Nanobody replacements against nuclear receptor 2C2-associated protein

Target, from the obscura subgroup (possibly a single domain of the protein): MNVLTNVKFTCRVSSVLNKDVKQYGKQYMFDQNDDTSWSSDEGTPQWIIMTLDEPQTVTGLSLQFQGGFSGQQFTALVYSHSREGEPTYQETFYPEDINSPQRFYFKDASLTKSCSKIKLVFESMSDLFGRIIVYNFQILS

Starting nanobody: QVQLVESGGGLVQVGGSLRLSCVVSGSFSTFILLGWYRQAPGKRREMVADISGSGGTNVAGSVKGRFTISRDNAKKTSYLQMNNVKPEDTGVYYCRLVGRNSYWGQGTQVTVSS

A model of the two together, with the target as the first chain:
Amino acid sequence: MNVLTNVKFTCRVSSVLNKDVKQYGKQYMFDQNDDTSWSSDEGTPQWIIMTLDEPQTVTGLSLQFQGGFSGQQFTALVYSHSREGEPTYQETFYPEDINSPQRFYFKDASLTKSCSKIKLVFESMSDLFGRIIVYNFQILS
Amino acid sequence: QVQLVESGGGLVQVGGSLRLSCVVSGSFSTFILLGWYRQAPGKRREMVADISGSGGTNVAGSVKGRFTISRDNAKKTSYLQMNNVKPEDTGVYYCRLVGRNSYWGQGTQVTVSS
């Protein structure tokens, strides 16, 4: 189940391609429109920060990239509180460079039962310039 | 259906110039990038240059300063201007439309002779 359908949230991203938020902004990860995406500008790292208005029990993530513009390695940082502090859990994942949705489940979901903020840090992308393209992003319960 | 057709490939002497064209036929609502990739024998396909729907360009370091990408939206065409070509530029050049349904052309051969 995607928790983002049942809770208010805010999203921040590292960059947007050519700063054109109208065409390539973060909102396109959540609009369920197969023709739109968040597309980052060049550089490393790229990142996504999700802040949830109410704590959620989370077990994993779903990400759908564009082949050739995927995050080849990312670390998920899970926080029990949205304030400054240490994450309560972190785990590194290695997506395949493909177009289909991919799911990433936390190895120790006992430490992610009360998630108020999650940060994904993409240190490596398949694109030569460090751009990332994400058509869909879900947080799984 | 969307199709991409490359043209302009062929034999070119070292130091010469060549212009590749990619015509996109069919209809699609949006795209992110329109780009050129190449594959030399025994090598993986690599990005050469691309141009966004907003007009921003990125060019691979190995060809920066020698190759220029442009497009004509009215003609649904991308151009790769290849100047001062080198033997390592030899390969099959592919056009790619990056969007929800990513599309590739069939490729056009570029051969650089000394």

The site consists mostly of target loops, which carry acidic Asp20, Asp34, Asp35 and Glu42, basic Arg131, polar Asn18 and Gln66, and nonpolar Leu17, Phe69 and Phe129. The target adds Gln23 and Tyr24 from a helix, and Ile133 and Tyr135 from a strand. The nanobody meets this surface mainly through its variable loops, CDR1, CDR2 and CDR3. Numbering runs sequentially along each chain and follows no antibody scheme.

All structures and binding changes here are computed from modelled interfaces, not measured. Each variant is made from the running best, initially the starting nanobody, and compared with it.

1. What do Asn58Ser in CDR2 and Arg100His in CDR3 do together? Prediction: The pair is predicted to improve binding, and both replacements enter the running best. Ser58 keeps the hydrogen bonds to target Glu42 and Arg131 and the packing against Phe129, though it stops packing against Arg131. His100 trades arginine's salt bridge with target Asp34 for a hydrogen bond to that residue's backbone, and keeps its own backbone bond to target Tyr135. Neither replacement can be credited alone.

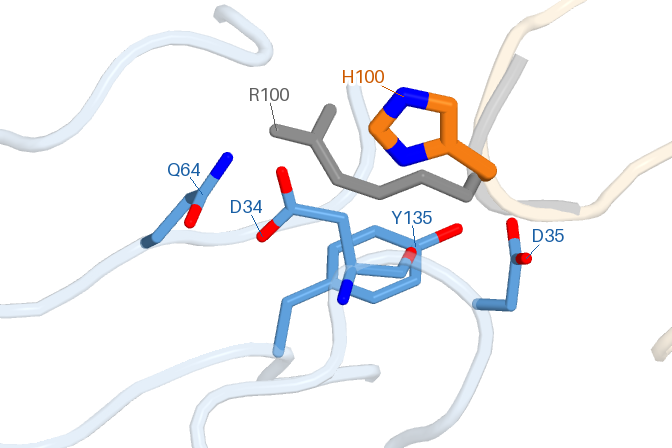
Arg100His beside target Asp34, Asp35 and Tyr135, with the old side chain gray, the new one orange and target residues blue. The close-ups each come from a single predicted structure, whose polar contacts are dashed; the text goes by what most predictions agree on, which may be fewer bonds.

2. How do Ser52Thr in CDR2 and Val98Thr in CDR3 fare? Prediction: They are predicted to impair binding greatly. In the running best, Ser52 rests against target Leu17 and hydrogen-bonds to Asn18, while Val98 lies against target Gln66 and Phe69. The variant cannot be placed reliably, so crowding at 52 and added polarity at 98 are only possible explanations.

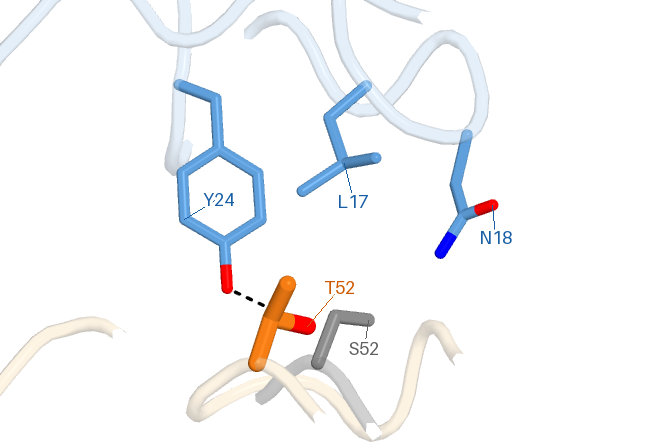
Ser52Thr with target Leu17, Asn18 and Tyr24.

3. What follows from Leu33Tyr in CDR1 with Ser54Asn in CDR2? Prediction: This combination is predicted to impair binding. Tyr33 extends leucine's contact with target Phe69 to Leu17, Arg131 and Ile133. Asn54 hydrogen-bonds to target Asn18 but gives up serine's bonds to Asp20 and Gln23. Binder Ser52 also leaves target Leu17, and binder Gly53 loses its backbone bond to target Tyr24, suggesting that the extra packing does not offset a disturbed CDR2.

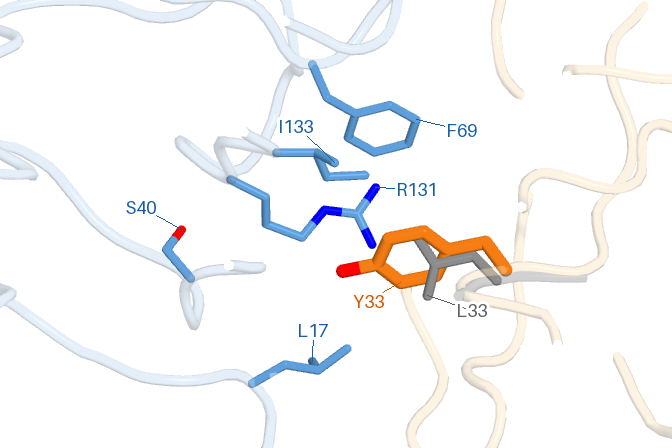
Leu33Tyr among target Leu17, Phe69, Arg131 and Ile133.

4. What happens when CDR2 takes Ser54Val and Gly56Thr? Prediction: Binding is predicted to be severely impaired, and no dependable bound arrangement emerges. Valine lacks the hydroxyl that suits Ser54 to bonding with target Asp20 and Gln23. Threonine adds bulk where Gly56 only brushes target Asn18. Either could be responsible.

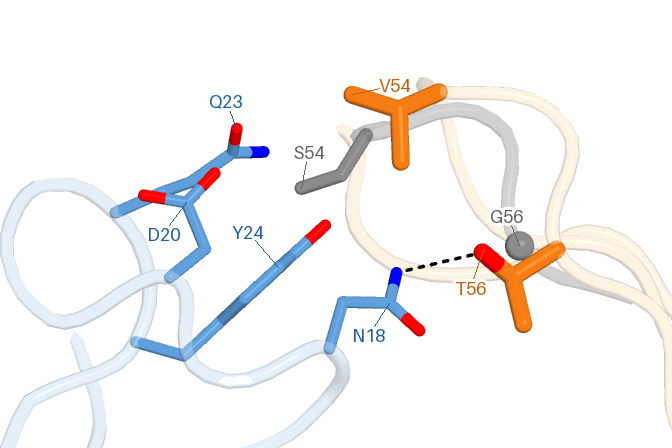
Ser54Val and Gly56Thr near target Asn18, Asp20, Gln23 and Tyr24.

5. What does Ser52His in CDR2 do on its own? Prediction: It is predicted to impair binding sharply. The modelled complex is too uncertain to assign new contacts, but a ring may not fit where the small serine meets target Leu17 and Asn18.

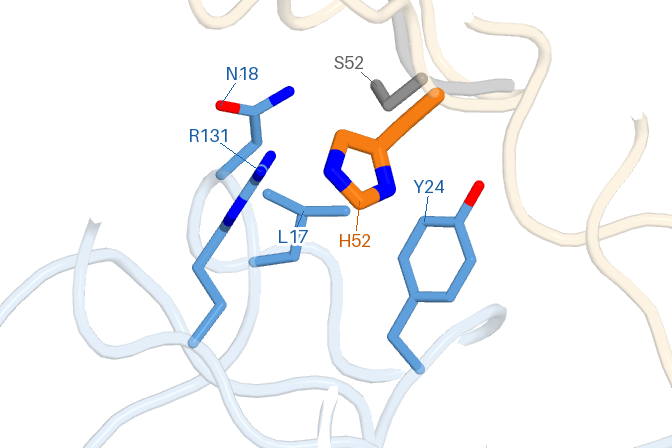
Ser52His with target Leu17, Asn18, Tyr24 and Arg131.

6. How does Ser54Tyr in CDR2 affect binding? Prediction: A large impairment is predicted, with no trustworthy placement on the target. Tyrosine retains a hydroxyl but holds it beyond a bulky ring, probably too far out to reproduce serine's bonds to target Asp20 and Gln23.

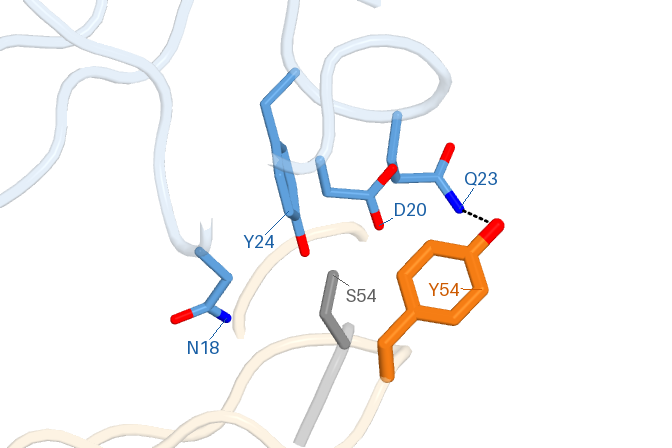
Ser54Tyr beside target Asn18, Asp20, Gln23 and Tyr24.

7. What comes of Ser29Arg in CDR1 plus Asp50Glu in CDR2? Prediction: Together they are predicted to impair binding greatly. Ser29 only grazes target Asp35, whereas Asp50 forms a salt bridge with target Arg131. Glutamate keeps the charge but its length might misalign that bridge, or the large arginine at 29 might interfere. The variant's structure is too doubtful to decide.

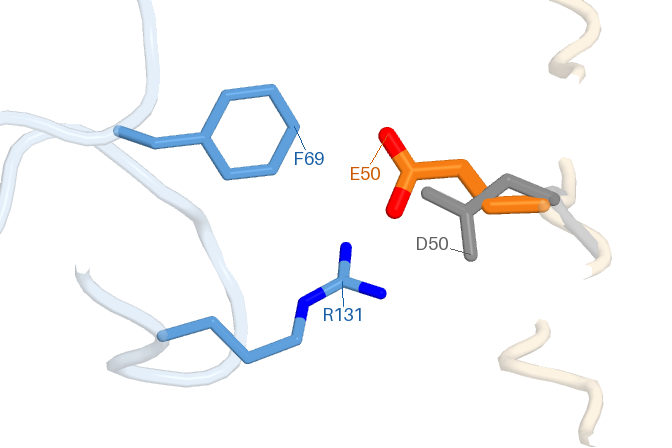
Asp50Glu, overlaid on the running best's pose, with target Phe69 and Arg131.

8. What is the effect of Gly99Leu in CDR3? Prediction: It is predicted to improve binding and joins the running best. Like glycine, leucine engages target Tyr135 through its backbone. Hydrogen bonds appear elsewhere, from the binder's Phe31 backbone, Asn101 and Ser102 to target Tyr24, Asn99 and Gln66 respectively, while binder Val98 loses contact with target Phe69. Leucine allows less backbone freedom than glycine, so it may hold the loop in a favorable shape.

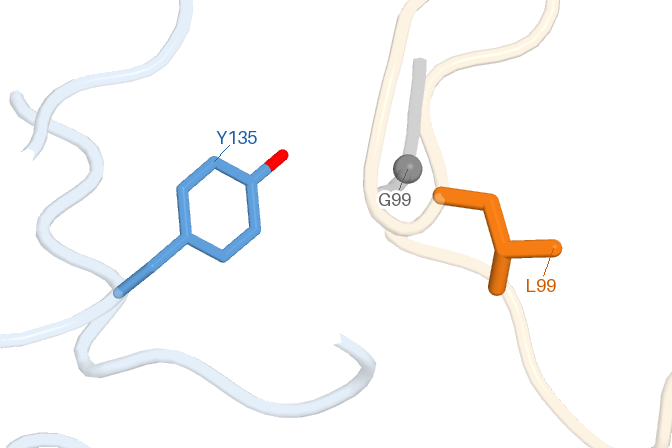
Gly99Leu next to target Tyr135.

9. How does Ser54Ala in CDR2 compare with the running best? Prediction: It is predicted to impair binding. Alanine sits against target Asn18 and Asp20 and gains a backbone bond to Tyr24, but serine's hydrogen bond to Asp20 is gone. Since only a hydroxyl is removed, that bond probably matters.

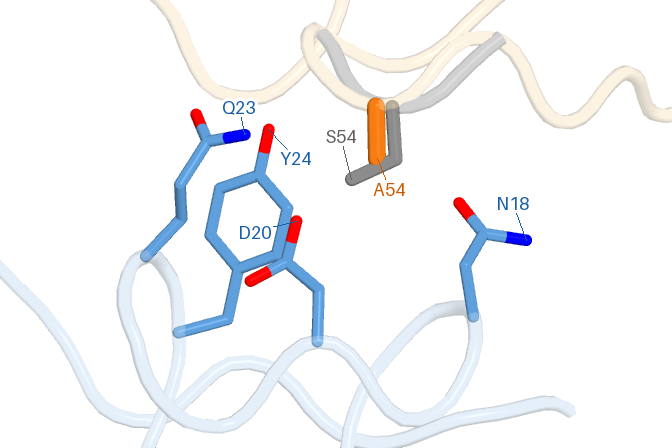
Ser54Ala with target Asn18, Asp20, Gln23 and Tyr24.

10. What do Val59Tyr in CDR2 and Val98Ile in CDR3 bring? Prediction: They are predicted to impair binding substantially. Binder residue 59 hardly reaches target Phe129 before or after, and Ile98 keeps the contact with target Gln66 while adding Phe69. These contacts do not explain the loss.

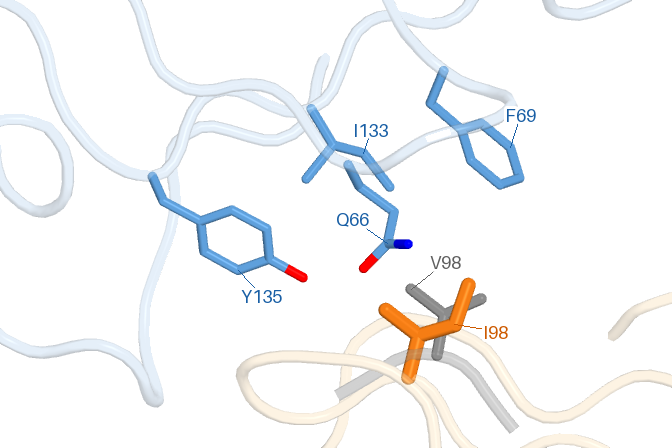
Val98Ile among target Gln66, Phe69, Ile133 and Tyr135.

11. What if CDR2 carries Asp50Tyr and Val59Leu? Prediction: Binding is predicted to be heavily impaired, and the nanobody's position becomes uncertain. Neutral tyrosine cannot replace the salt bridge to target Arg131. That seems the likelier cause, as Val59 only skims target Phe129, but the effects are not separated.

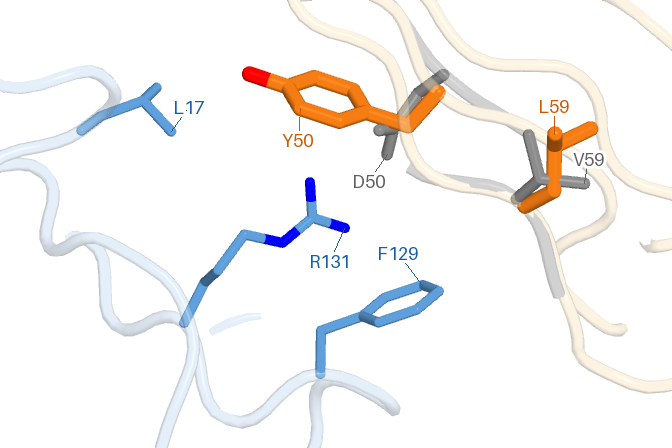
Asp50Tyr and Val59Leu, laid onto the running best's pose, with target Leu17, Phe129 and Arg131.

12. How do Ser52Asp and Ser58Pro, both in CDR2, turn out? Prediction: The pair is predicted to impair binding greatly, leaving no reliable complex to inspect. Aspartate would bring a charge close to the target's nonpolar Leu17. Proline constrains the backbone and lacks a hydroxyl for Ser58's bond to target Glu42. Both are plausible costs.

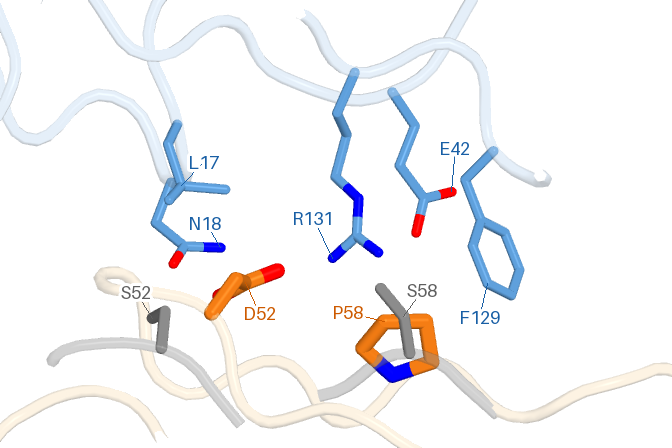
Ser52Asp and Ser58Pro, superimposed on the running best's pose, with target Leu17, Asn18, Glu42 and Phe129.

13. What does Asn101His in CDR3 change? Prediction: Binding is predicted to stay about the same, so the running best keeps Asn101. Its hydrogen bond to target Asn99 gives way to histidine's faint contacts with target Gln66, Asn99 and Tyr135, which suggests the bond contributes little.

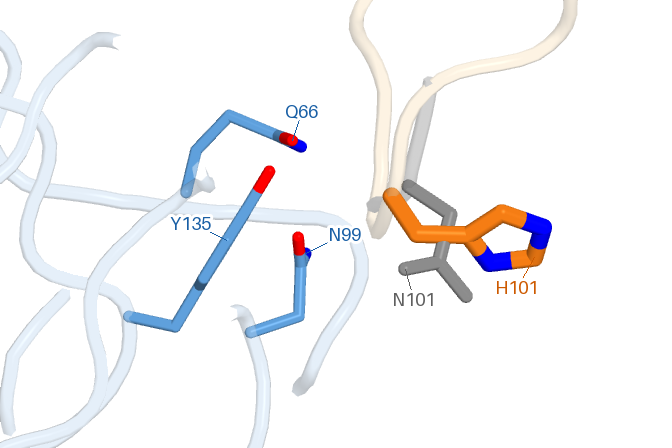
Asn101His near target Gln66, Asn99 and Tyr135.

14. What results from Arg96Val in CDR3? Prediction: This replacement is predicted to impair binding. Arginine hydrogen-bonds to the backbone of target Gly67, whereas valine makes no lasting contact with the target. A short nonpolar side chain probably lacks both the reach and the hydrogen-bond donors useful here.

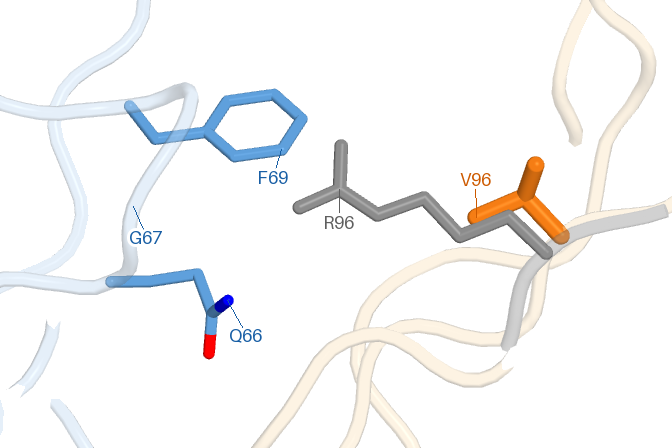
Arg96Val with target Gln66, Gly67 and Phe69.

15. How does Val59Tyr in CDR2 fare alongside His100Arg in CDR3? Prediction: The variant is predicted to impair binding severely. Arg100 regains the salt bridge with target Asp34 but loses histidine's hydrogen bond and packing with Asp35, and binder Asn101 loses its bond to target Asn99. Tyr59, like valine, scarcely meets target Phe129. Its presence in variant 10 as well makes it a suspect, though neither variant isolates it.

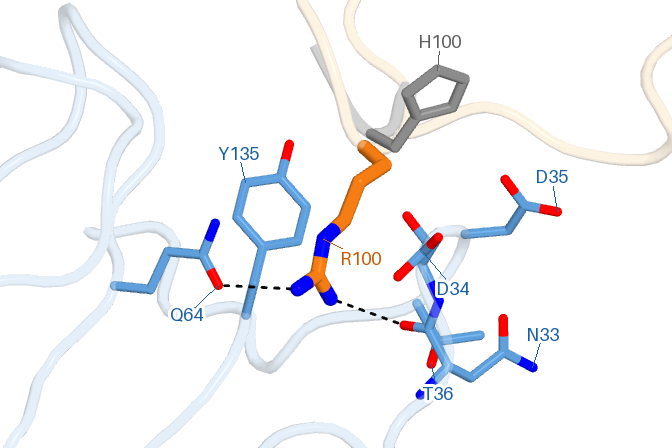
His100Arg beside target Asp34, Asp35, Gln64 and Tyr135.

16. What happens with Ser52Gln in CDR2 and Val98Ile in CDR3? Prediction: A large impairment of binding is predicted, without a credible bound structure. Both side chains grow, one where Ser52 meets target Leu17 and Asn18, the other where Val98 meets target Gln66. Crowding at 52 would agree with Ser52His, although Ile98 may contribute.

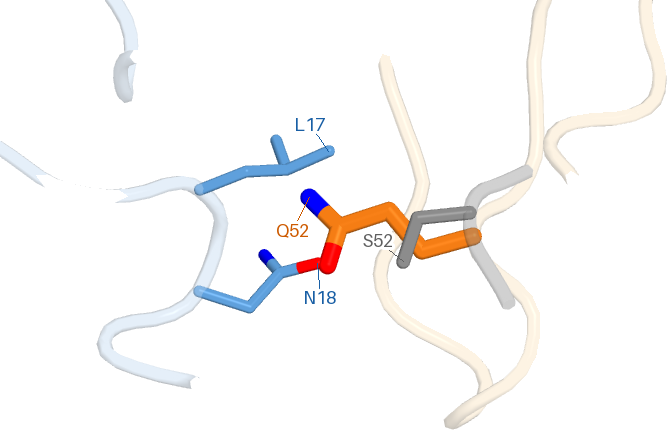
Ser52Gln, overlaid on the running best's pose, with target Leu17 and Asn18.

17. What does Ser58Lys in CDR2 do? Prediction: It is predicted to impair binding greatly. Lysine turns serine's hydrogen bond with target Glu42 into a salt bridge and still lies against Phe129, so the contacts alone do not account for the result. Confining a long, charged side chain near target Arg131 may cost more than the bridge returns.

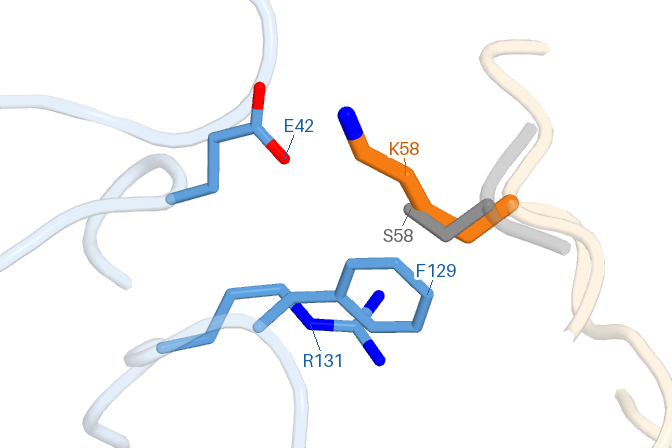
Ser58Lys among target Glu42, Phe129 and Arg131.

18. What follows from Ser52Ile and Ser58Ala in CDR2? Prediction: They are predicted to impair binding sharply, and how the variant sits on the target is unresolved. Both replacements remove hydroxyls, so losing the serines' respective bonds to target Asn18 and Glu42 may be responsible, along with added bulk at 52.

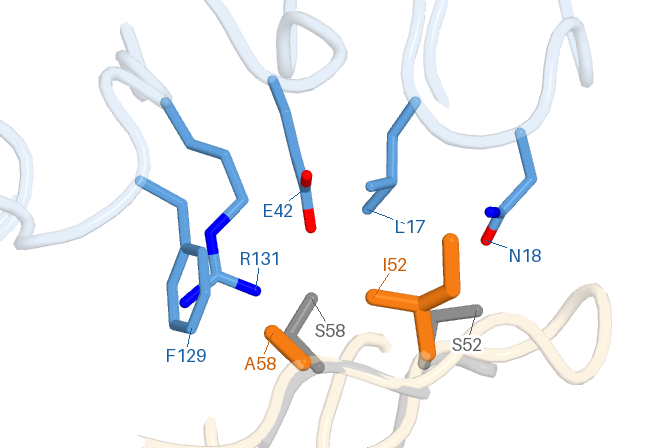
Ser52Ile and Ser58Ala, laid onto the running best's pose, with target Leu17, Asn18, Glu42 and Phe129.

The overall best is variant 8, carrying Asn58Ser, Gly99Leu and Arg100His. It is predicted to bind far better than the starting nanobody, and its interface is modelled with confidence.

Its sequence: QVQLVESGGGLVQVGGSLRLSCVVSGSFSTFILLGWYRQAPGKRREMVADISGSGGTSVAGSVKGRFTISRDNAKKTSYLQMNNVKPEDTGVYYCRLVLHNSYWGQGTQVTVSS

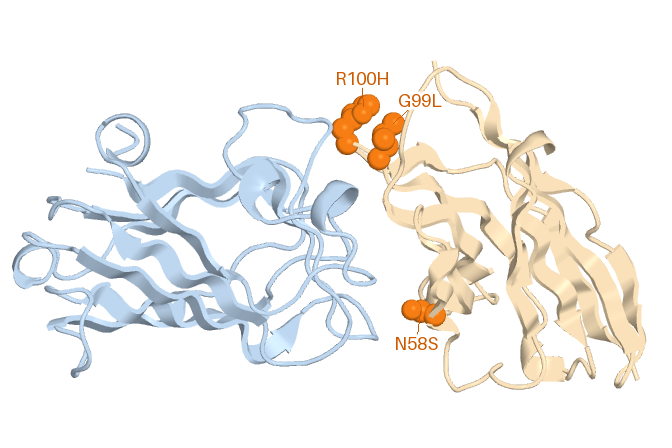
The whole final complex, with the target pale blue, the binder pale orange and side chains that differ from the start as orange spheres.

Against this target, the predictions favor a CDR2 with short, polar side chains: Asp50 paired with target Arg131, and serines at 52, 54 and 58 bonding to target Asn18, Asp20 and Glu42. Single replacements support each serine, while the case for Asp50 rests on its contact and on paired replacements. Nonpolar packing comes from binder Ile32 against target Tyr24 and Ile133, binder Leu33 against target Phe69, framework Met47 against target Phe129, and binder Val98 against target Gln66.

In CDR3, the predictions favor a long donor, Arg96, reaching the backbone of target Gly67, and leucine over glycine at 99. Binder His100, favored in company with Ser58, engages target Asp35, and the backbones of binder residues 99 and 100 hold target Tyr135. Binder position 101 accepts asparagine or histidine.

The predictions argue against larger side chains at binder 52 and 54, removing the hydroxyl at 54, lysine at 58 and valine at 96, and more tentatively against replacing Asp50, Val59 or Val98. Extra packing or a new salt bridge is not enough to ensure better predicted binding at this site.